The target is a C40 family peptidase from Flammeovirgaceae.

Target sequence: MEGISFITDKYGYKKQVVVDIDLHGKLLKKLFKKLDLETEDRVDVSPRTLHVNGGGGIEPIPVSTSQIEEVKNQKQIEIEEEEKKEIENTSFIQPDSVLSAMTLEDQEKALKIQAILEKAESLIGTPYSFGGVDNSGIDCSGFTSLSFGAAEIALPRISKDQSLVGNAITQTELKPGDLVFFGTGTPNSVNHVGIVAEANSPEDIKFIHASSSKGVTISSLNSGYWSGVYIKAKRVV

Starting minibinder sequence: MEIDRIYRLKLGELSYLYYFDENGVYKLKPEDGDEAVAEIRTNKKGRRFLFINIEERLSKKGLLILKAFYEQVMQ

Here is the predicted structure of the unmutated complex.
């Protein structure tokens, strides 16, 4: 079959079909014309600007500046008030007493999870970049790798390989620091990953991830879209 | 198509991006995916090749996305 070949892995399994366009351009055009006749669906094509290096800053959200600053200020005030109450109530240094009730192994895991989540939260607003690995631009598996690097844990570079490490976790077992995996293209084929930030109940799970439309952001696992493309979870820590 | 420009191909809930990478390869990927599902490459002799990942079981809508990618790159 001239002009059609396969790329195989080291075991001989086919990974890719390769078509010589100069030999089979007419055949491809004929196939595509037949496809057009079978459906009225048409692909919408639009340009998209992604910031690969946006000056190290967070891209503006297309909302008014006053709305953004008002929301940020209220959140900061609420956080500071909760911290003050916690400090006042902890004339007892409660963080230390909680850690002392745990095993040394559990304490080390808790510190690693905290480092991962602090790094992940610090990256919120980082623009998406294909193959990106730093604060100037990052992709989904680059984001998880950078975040886990704060706890000195190395993850594989691509999400599919990340989905093979750690222990399998069911959705009802999710905890902050767990990896959640998605298939946003072919069903049941991992191509996207995030870090669980909140798991208040099986119906209230939030994760941080690098979204190509929003950069690093928080999304709900229980939304219609993300729940529909969810595949599995892994616990590395 | 401009070297540094990224384009969206959208059909219903399917959203893909295509772009020309730093290695001179046109790539098609799901918008939130981290791996390309198709590529168009030109060899040293100027011959052009379409690469399609076999693991991608393309639906009819997925084939329409692939068609649009091909047409945008080749024309």
């Amino acid at each position: 079959m001239e002009g059609i070949s396969f790329i195989t892995d080291k075991y001989g399994y086919k990974k890719q079909v390769v078509v010589d366009i100069d030999l089979h351009g007419k055949l491809l055009k004929k196939l595509f014309k037949k496809l057009d006749l079978e459906t009225e669906d048409r692909v919408d094509v639009s340009p998209r600007t992604l910031h690969v290096n946006g000056g190290g800053g967070i891209e503006p959200i297309p909302v008014s500046t006053s709305q953004i600053e008002e929301v940020k200020n209220q959140k900061q005030i609420e956080i500071e008030e909760e911290e003050k109450k916690e400090i006042e109530n902890t004339s007892f240094i409660q963080p230390d007493s909680v850690l002392s009730a745990m095993t040394l192994e559990d304490q080390e895991k808790a510190l690693k999870i905290q480092a991962i989540l602090e790094k992940a939260e610090s990256l919120i607003g980082t623009p998406y970049s294909f193959g990106g690995v730093d604060n100037s631009g990052i992709d989904c598996s680059g984001f998880t790798s950078l975040s886990f690097g704060a706890a000195e844990i190395a993850l594989p570079r691509i999400s599919k390989d990340q989905s093979l490490v750690g222990n399998a976790i069911t959705q009802t077992e999710l905890k902050p620091g767990d990896l959640v995996f998605f298939g946003t293209g072919t069903p049941n084929s991992v191509n996207h990953v995030g870090i669980v930030a909140e798991a208040n109940s099986p119906e209230d799970i939030k994760f941080i991830h690098a979204s190509s439309s929003k950069g690093v952001t928080i999304s709900s696992l229980n939304s219609g879209y993300w729940s529909g493309v969810y595949i599995k979870a892994k616990r590395v820590v | 198509m401009e070297i540094d420009r990224i384009y969206r191909l959208k059909l219903g809930e399917l959203s893909y991006l295509y772009y020309f990478d730093e290695n001179g390869v046109y790539k098609l990927k799901p918008e939130d995916g981290d791996e390309a599902v198709a590529e168009i490459r030109t060899n040293k002799k100027g011959r052009r090749f379409l690469f399609i990942n076999i693991e991608e079981r393309l639906s009819k809508k997925g084939l329409l996305i692939l068609k649009a990618f091909y047409e945008q790159v080749m024309q």

Every structure and outcome described here is computed, and none reflects a measured affinity.

The first candidate is F49V/A68L. Binder F49, in strand 5, rests on target V18 and D20, while A68, in helix 1, meets target V43. The mutant should bind the target less avidly than the parent sequence. V49 only grazes the target, L68 finds no steady partner, and binder strand 1 loses a backbone hydrogen bond to target S46. Valine may be too short for its site, or leucine too bulky.

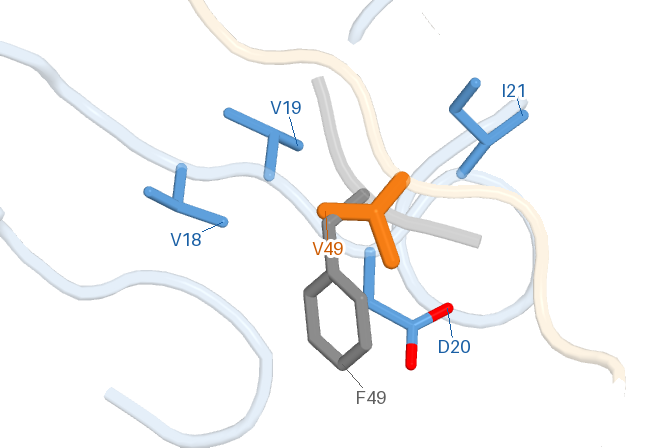
F49V beside target V18 to I21, with the old side chain gray, the new one orange and target residues blue. The close-ups each come from a single predicted structure, whose polar contacts are dashed; the description keeps to bonds found in a majority of the models.

Next, L64F/I65L is examined. In helix 1, L64 contacts target L35 and T39, and I65 contacts target V43. Predicted binding is essentially unaffected, and the parent sequence stays. Both replacements keep the same partners, suggesting that this patch accepts several hydrophobic shapes.

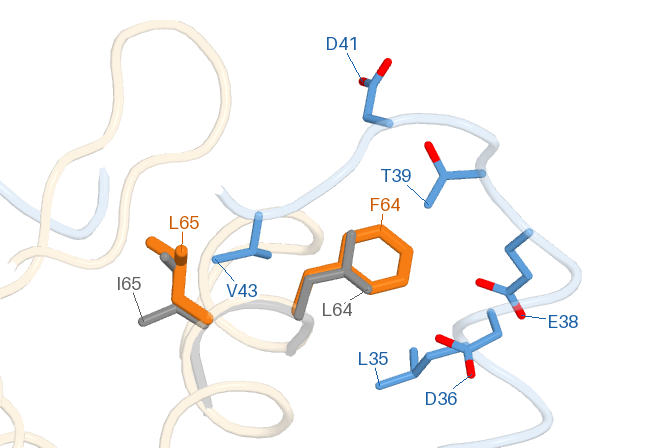
L64F/I65L near target L35, T39 and V43.

E55Y/L63I replaces a loop glutamate paired with target K160 and a helix 1 leucine lying against target L35. The binder now likely ranks below the parent sequence. Y55 lies against target K15 and S213, I63 hardly reaches L35, and the binder shifts, losing contacts with target F130. Either the missing charge or the poorer helix packing could be responsible.

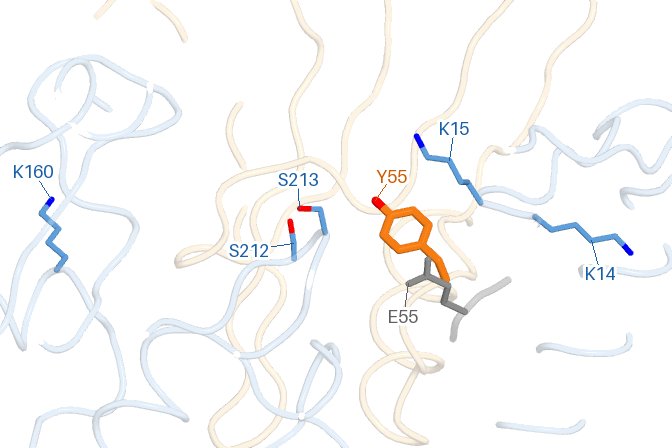
E55Y with target K15, K160 and S213.

In L17D/G33S, the strand 2 leucine being replaced touches target F130, and the loop glycine makes a backbone hydrogen bond to target Y128. This mutant should bind about as well as the parent sequence and is set aside. Those contacts persist, while D17 and S33 add hydrogen bonds to target S212 and N191, respectively. Binder E31 loses its salt bridge to target R48, perhaps cancelling the gain.

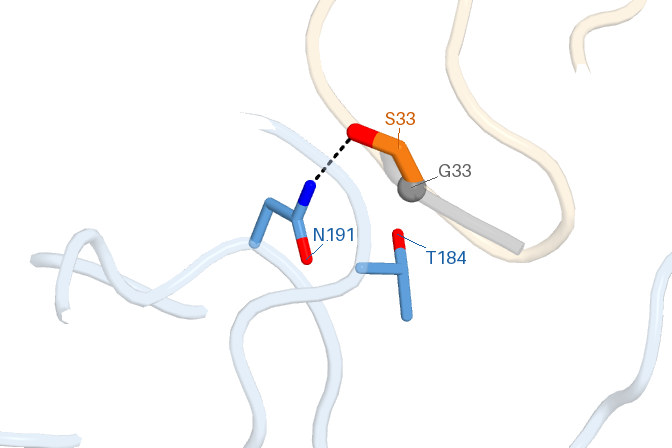
G33S with target T184 and N191.

I54P/E56I alters the loop after strand 5. I54 nestles against target F6 and K14 through V17, with a backbone hydrogen bond to K15, and E56 hydrogen-bonds to target T186. Predicted binding is greatly diminished. Both hydrogen bonds vanish, and P54 covers less of the target. The chemistry offers a plausible cause: proline has no backbone NH to donate, and isoleucine has no polar side chain.

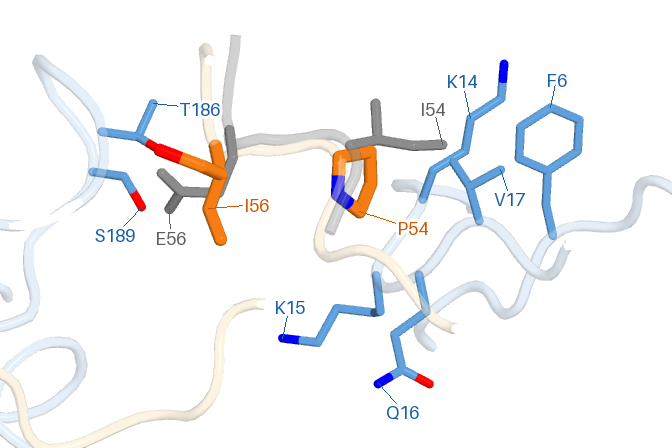
I54P/E56I with target F6, K14 to V17 and T186.

R47Q/R48K changes the strand 5 arginines that form salt bridges with target D20 and D22, respectively. The candidate likely ranks alongside the parent sequence, which is retained. Both bridges disappear, but K48 keeps the packing and backbone pairing with target I21. Strand pairing may matter more here than the salt bridges do.

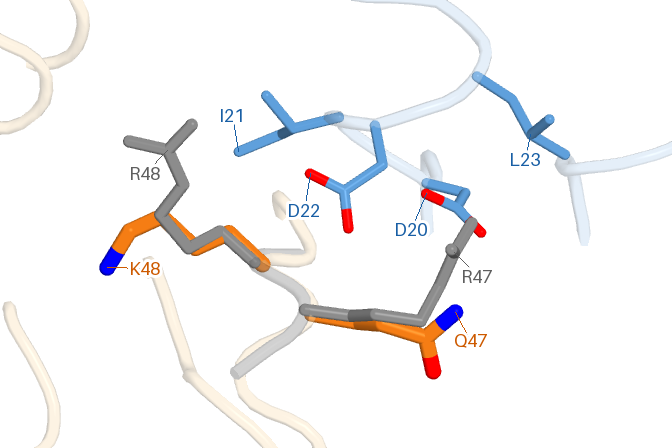
R47Q/R48K along target D20 to L23.

The next candidate is R8E/K60Y. Binder R8, in strand 1, pairs with the backbone of target S46 but lies near the like charge of target R48. K60, in helix 1, forms a salt bridge with target E38. The mutant should bind more avidly and becomes the parent sequence. E8 keeps the backbone bond and forms a salt bridge with R48, while Y60 settles on target L35 and T39. Turning repulsion into attraction is a likely benefit, although the tyrosine may also contribute.

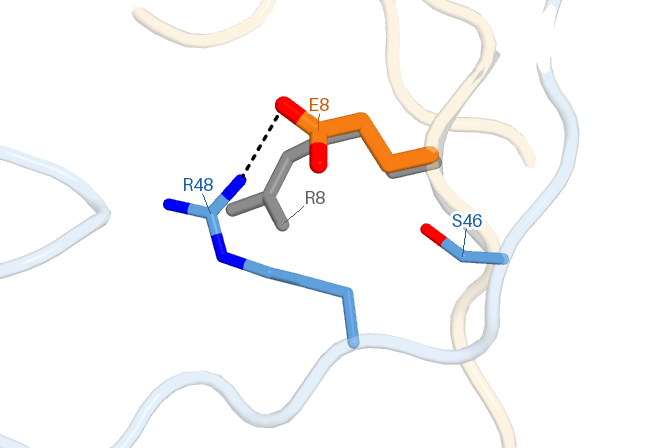
R8E with target S46 and R48.

Consider D34E/L50V. Binder D34, in a loop, touches target C140 and hydrogen-bonds to S141, S159 and the N191 backbone. Binder L50, in strand 5, pairs with target V19 and contacts I21. Binding is expected to weaken. V50 preserves its contacts, but E34 holds none steadily and the binder moves. The polar site probably fits aspartate too closely to accept an extra methylene group.

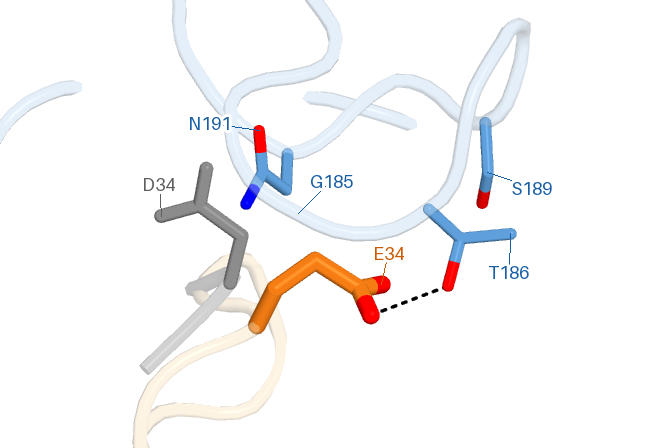
D34E near target G185, T186, S189 and N191, with the old binder laid onto the new pose.

L9N/K10R falls in strand 1, where L9 lies on target V43 and V45 and K10 pairs with the backbone of target D44. The binder likely ranks far below the parent sequence. N9 retains only V43, R10 loses the backbone bond, and the binder is displaced. A polar amide is a poor match for valines and may loosen the whole strand, though the arginine cannot be ruled out.

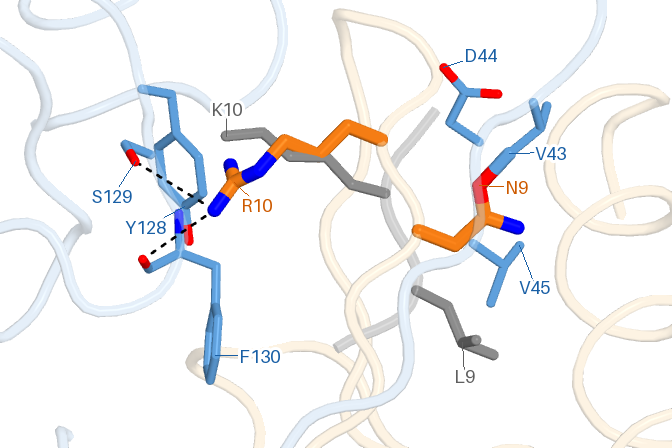
L9N/K10R near target V43 to V45, with the old binder laid onto the new pose.

R48H/E55Y removes the salt bridges from binder R48 to target D22 and from E55 to target K160; E55 also touches target K15. The mutant should bind less avidly than the parent sequence. H48 still pairs with target I21, but Y55 only brushes target T186. Since the D22 bridge was dispensable earlier and Y55 has already appeared in a weaker candidate, suspicion falls on the tyrosine.

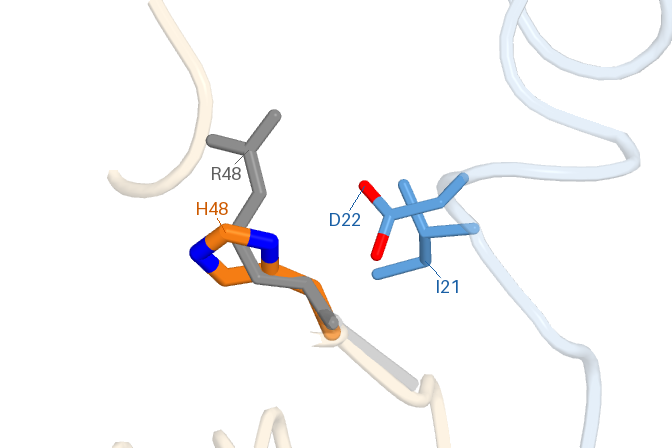
R48H with target I21 and D22.

Y7F/E8R returns to strand 1, where Y7 rests on target P47 and E8 bridges to target R48. Predicted binding is diminished. F7 still covers P47, whereas R8 again brings positive charges together, and binder E31 also loses its bridge to R48. This supports a preference for an acid at position 8, although the missing tyrosine hydroxyl could matter too.

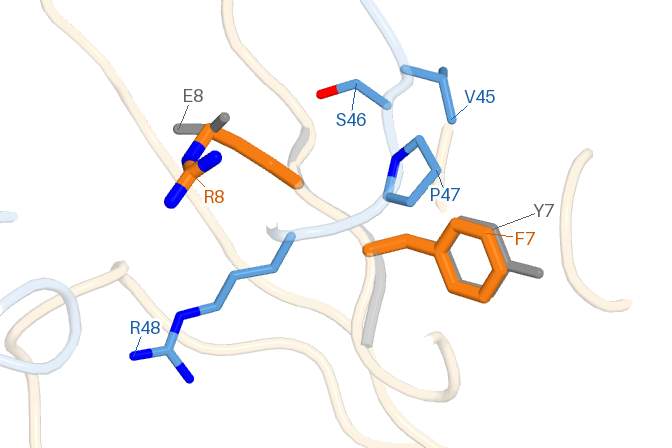
Y7F/E8R along target V45 to R48.

In R47K/I52L, both sites lie in strand 5: R47 bridges to target D20, and I52 lies against target V17 and pairs with its backbone. The binder likely ranks level with the parent sequence, which stays. K47 maintains the bridge, and L52 keeps the backbone bond while losing the packing. The conservative changes apparently preserve what matters.

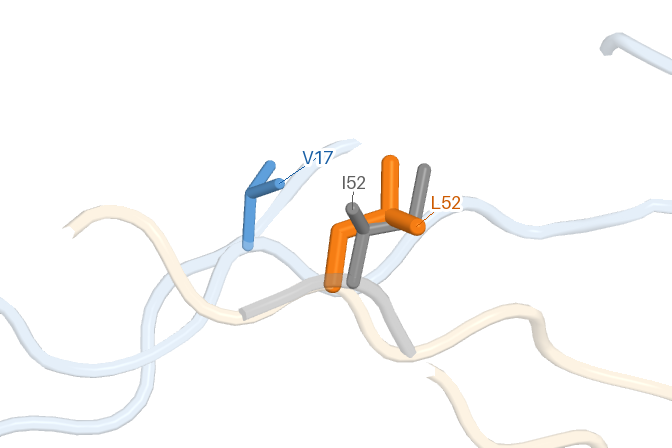
I52L with target V17.

Y60P/L64K replaces helix 1 residues that both lie on target L35 and T39. The mutant should bind much as the parent sequence does and is not carried forward. P60 has no steady contact, but K64 bridges to target D36 and hydrogen-bonds to the T39 and D41 backbones. These polar contacts may compensate for lost packing, and Y60 does not appear indispensable.

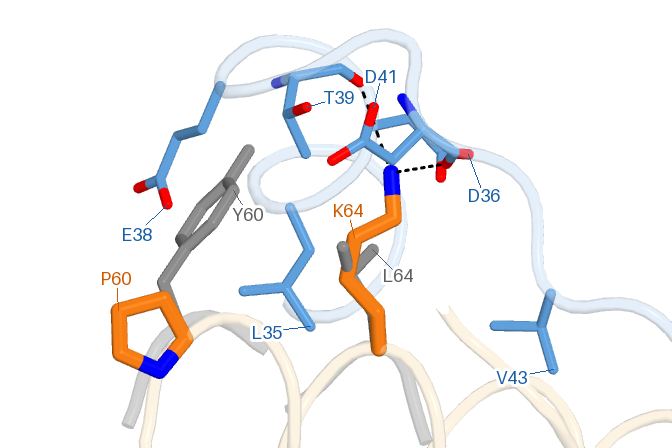
Y60P/L64K with target L35, D36, T39 and D41.

Now F51Y/I52M is examined. In strand 5, F51 contacts target I7 and V18, next to I52 on target V17. Predicted binding is about unchanged, so the parent sequence stands. Both new residues keep the same partners, consistent with position 51 accepting either ring and position 52 accepting various hydrophobic side chains.

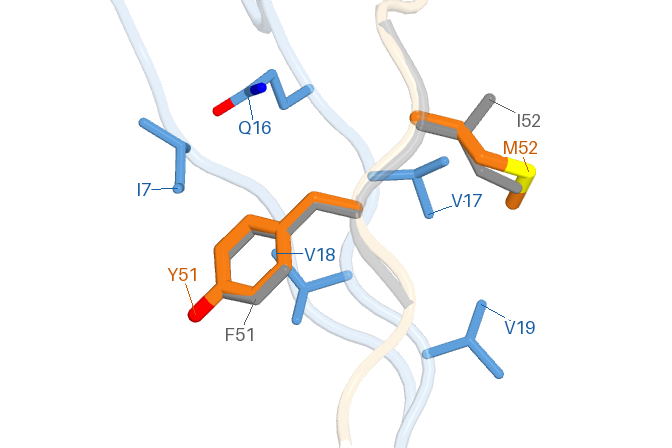
F51Y/I52M with target I7 and Q16 to V19.

E55K/E71D reverses the loop charge beside target K15 and K160 and shortens a helix 1 glutamate near the like-charged target D36. The binder likely ranks far below the parent sequence. K55 scarcely touches K15, and D71 has no steady contact. A lysine facing target lysines is probably unfavorable, though aspartate's low helix propensity could add to the cost.

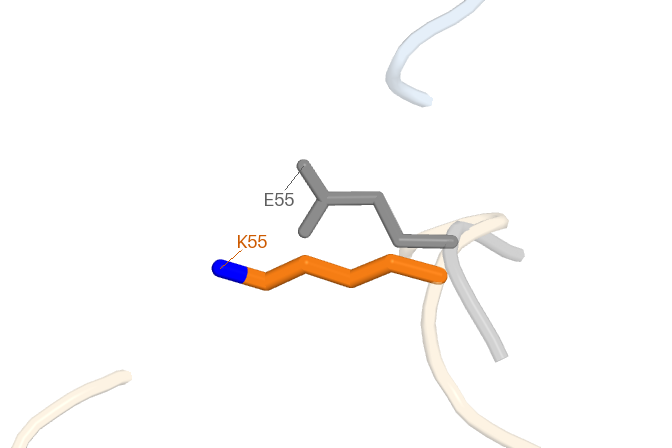
E55K, with the old binder laid onto the new pose and no target residue close enough to be drawn.

In K29Y/F49Y, the original residues are K29 of strand 3, against target F130, and F49 of strand 5, against target V18 and D20. The mutant should bind more avidly and becomes the parent sequence. The tyrosines keep those partners, while binder E31 and D32 gain hydrogen bonds to target T184 and S211, respectively. An aromatic ring may suit F130 better than lysine does, but the mutations cannot be credited separately. Binder E55 loses its bridge to target K160, so that bridge alone is unlikely to explain the earlier results at position 55.

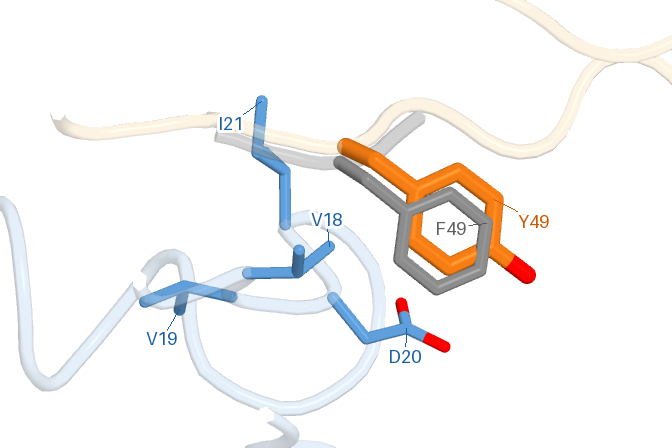
F49Y with target V18 to I21.

Y7N/R48I replaces the strand 1 ring on target P47 and the strand 5 arginine that contacts target I21 and D22. Binding is predicted to be sharply reduced. N7 makes only glancing contact, and I48 keeps its pairing with I21 but has no charge to offer D22. Loss of the ring against proline is a plausible cause, possibly compounded by the isoleucine.

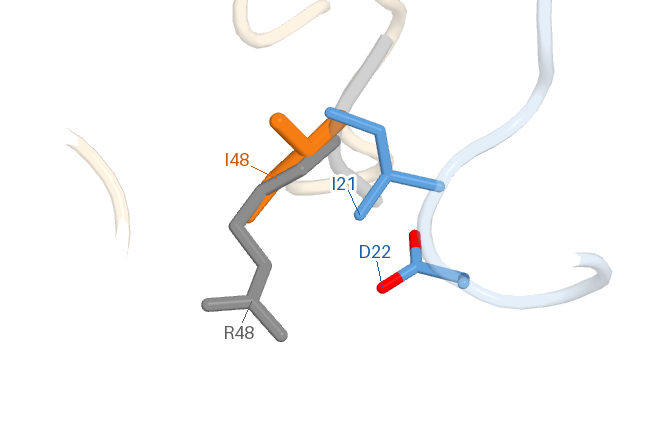
R48I with target I21 and D22.

Y7T/Y49I exchanges the tyrosines on target P47 and on target V18 and D20 for β-branched residues. The binder likely ranks below the parent sequence. T7 hardly reaches P47, and I49 keeps D20 but loses V18. Together with the earlier candidates, this suggests that both sites benefit from the reach of an aromatic ring.

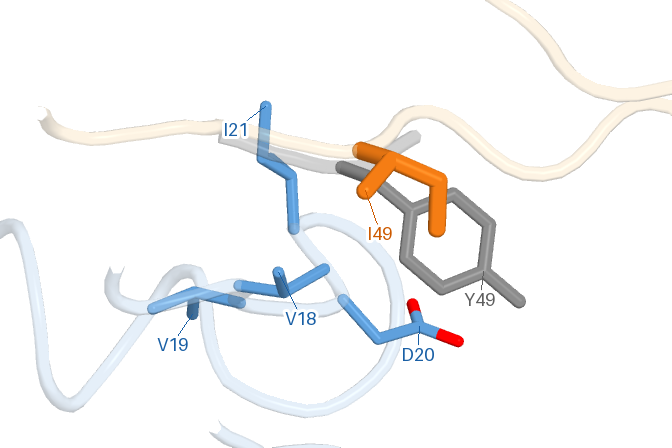
Y49I with target V18 to I21.

The best design overall carries R8E/K29Y/F49Y/K60Y. It has a confidently modelled interface and is predicted to bind far better than the starting sequence.

Final sequence: MEIDRIYELKLGELSYLYYFDENGVYKLYPEDGDEAVAEIRTNKKGRRYLFINIEERLSYKGLLILKAFYEQVMQ

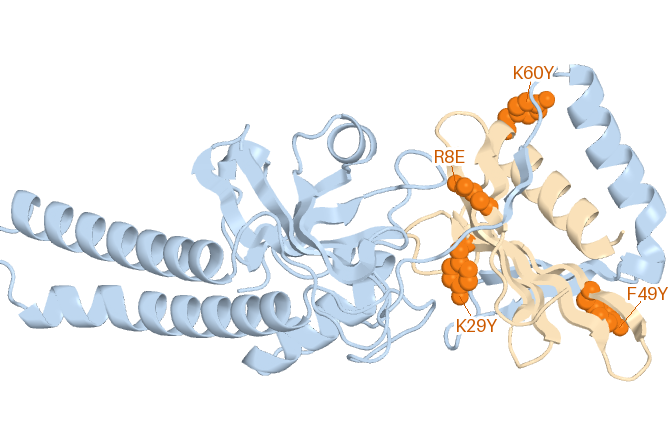
The final complex, with the target pale blue, the binder pale orange and the side chains that differ from the start as orange spheres.

Against this target, the predictions favor a binder that pairs backbones along two stretches: strand 1 with target D44 to R48, and strand 5 and its following loop with target K15 to I21. Because mutations were tested in pairs, individual side-chain preferences remain inferences. Strand 1 does best with tyrosine at 7 over target P47, an acid at 8 facing target R48, and a hydrophobic residue at 9 on target V43 and V45. Strand 5 favors aromatic rings at 49 and 51 and a hydrophobic residue at 52. The loops favor aspartate at 34 for the polar site around target S141 and S159, isoleucine at 54, and glutamates at 55 and 56, while tyrosine at 29 appears to suit target F130. Binder positions 47, 60, 64 and 65 are more forgiving, and lysine can stand in for arginine at 48.

The predictions disfavor a positive charge at 8 or 55, tyrosine at 55, a longer acid at 34, a polar residue at 9, proline at 54, and smaller nonaromatic side chains at 7 or 49.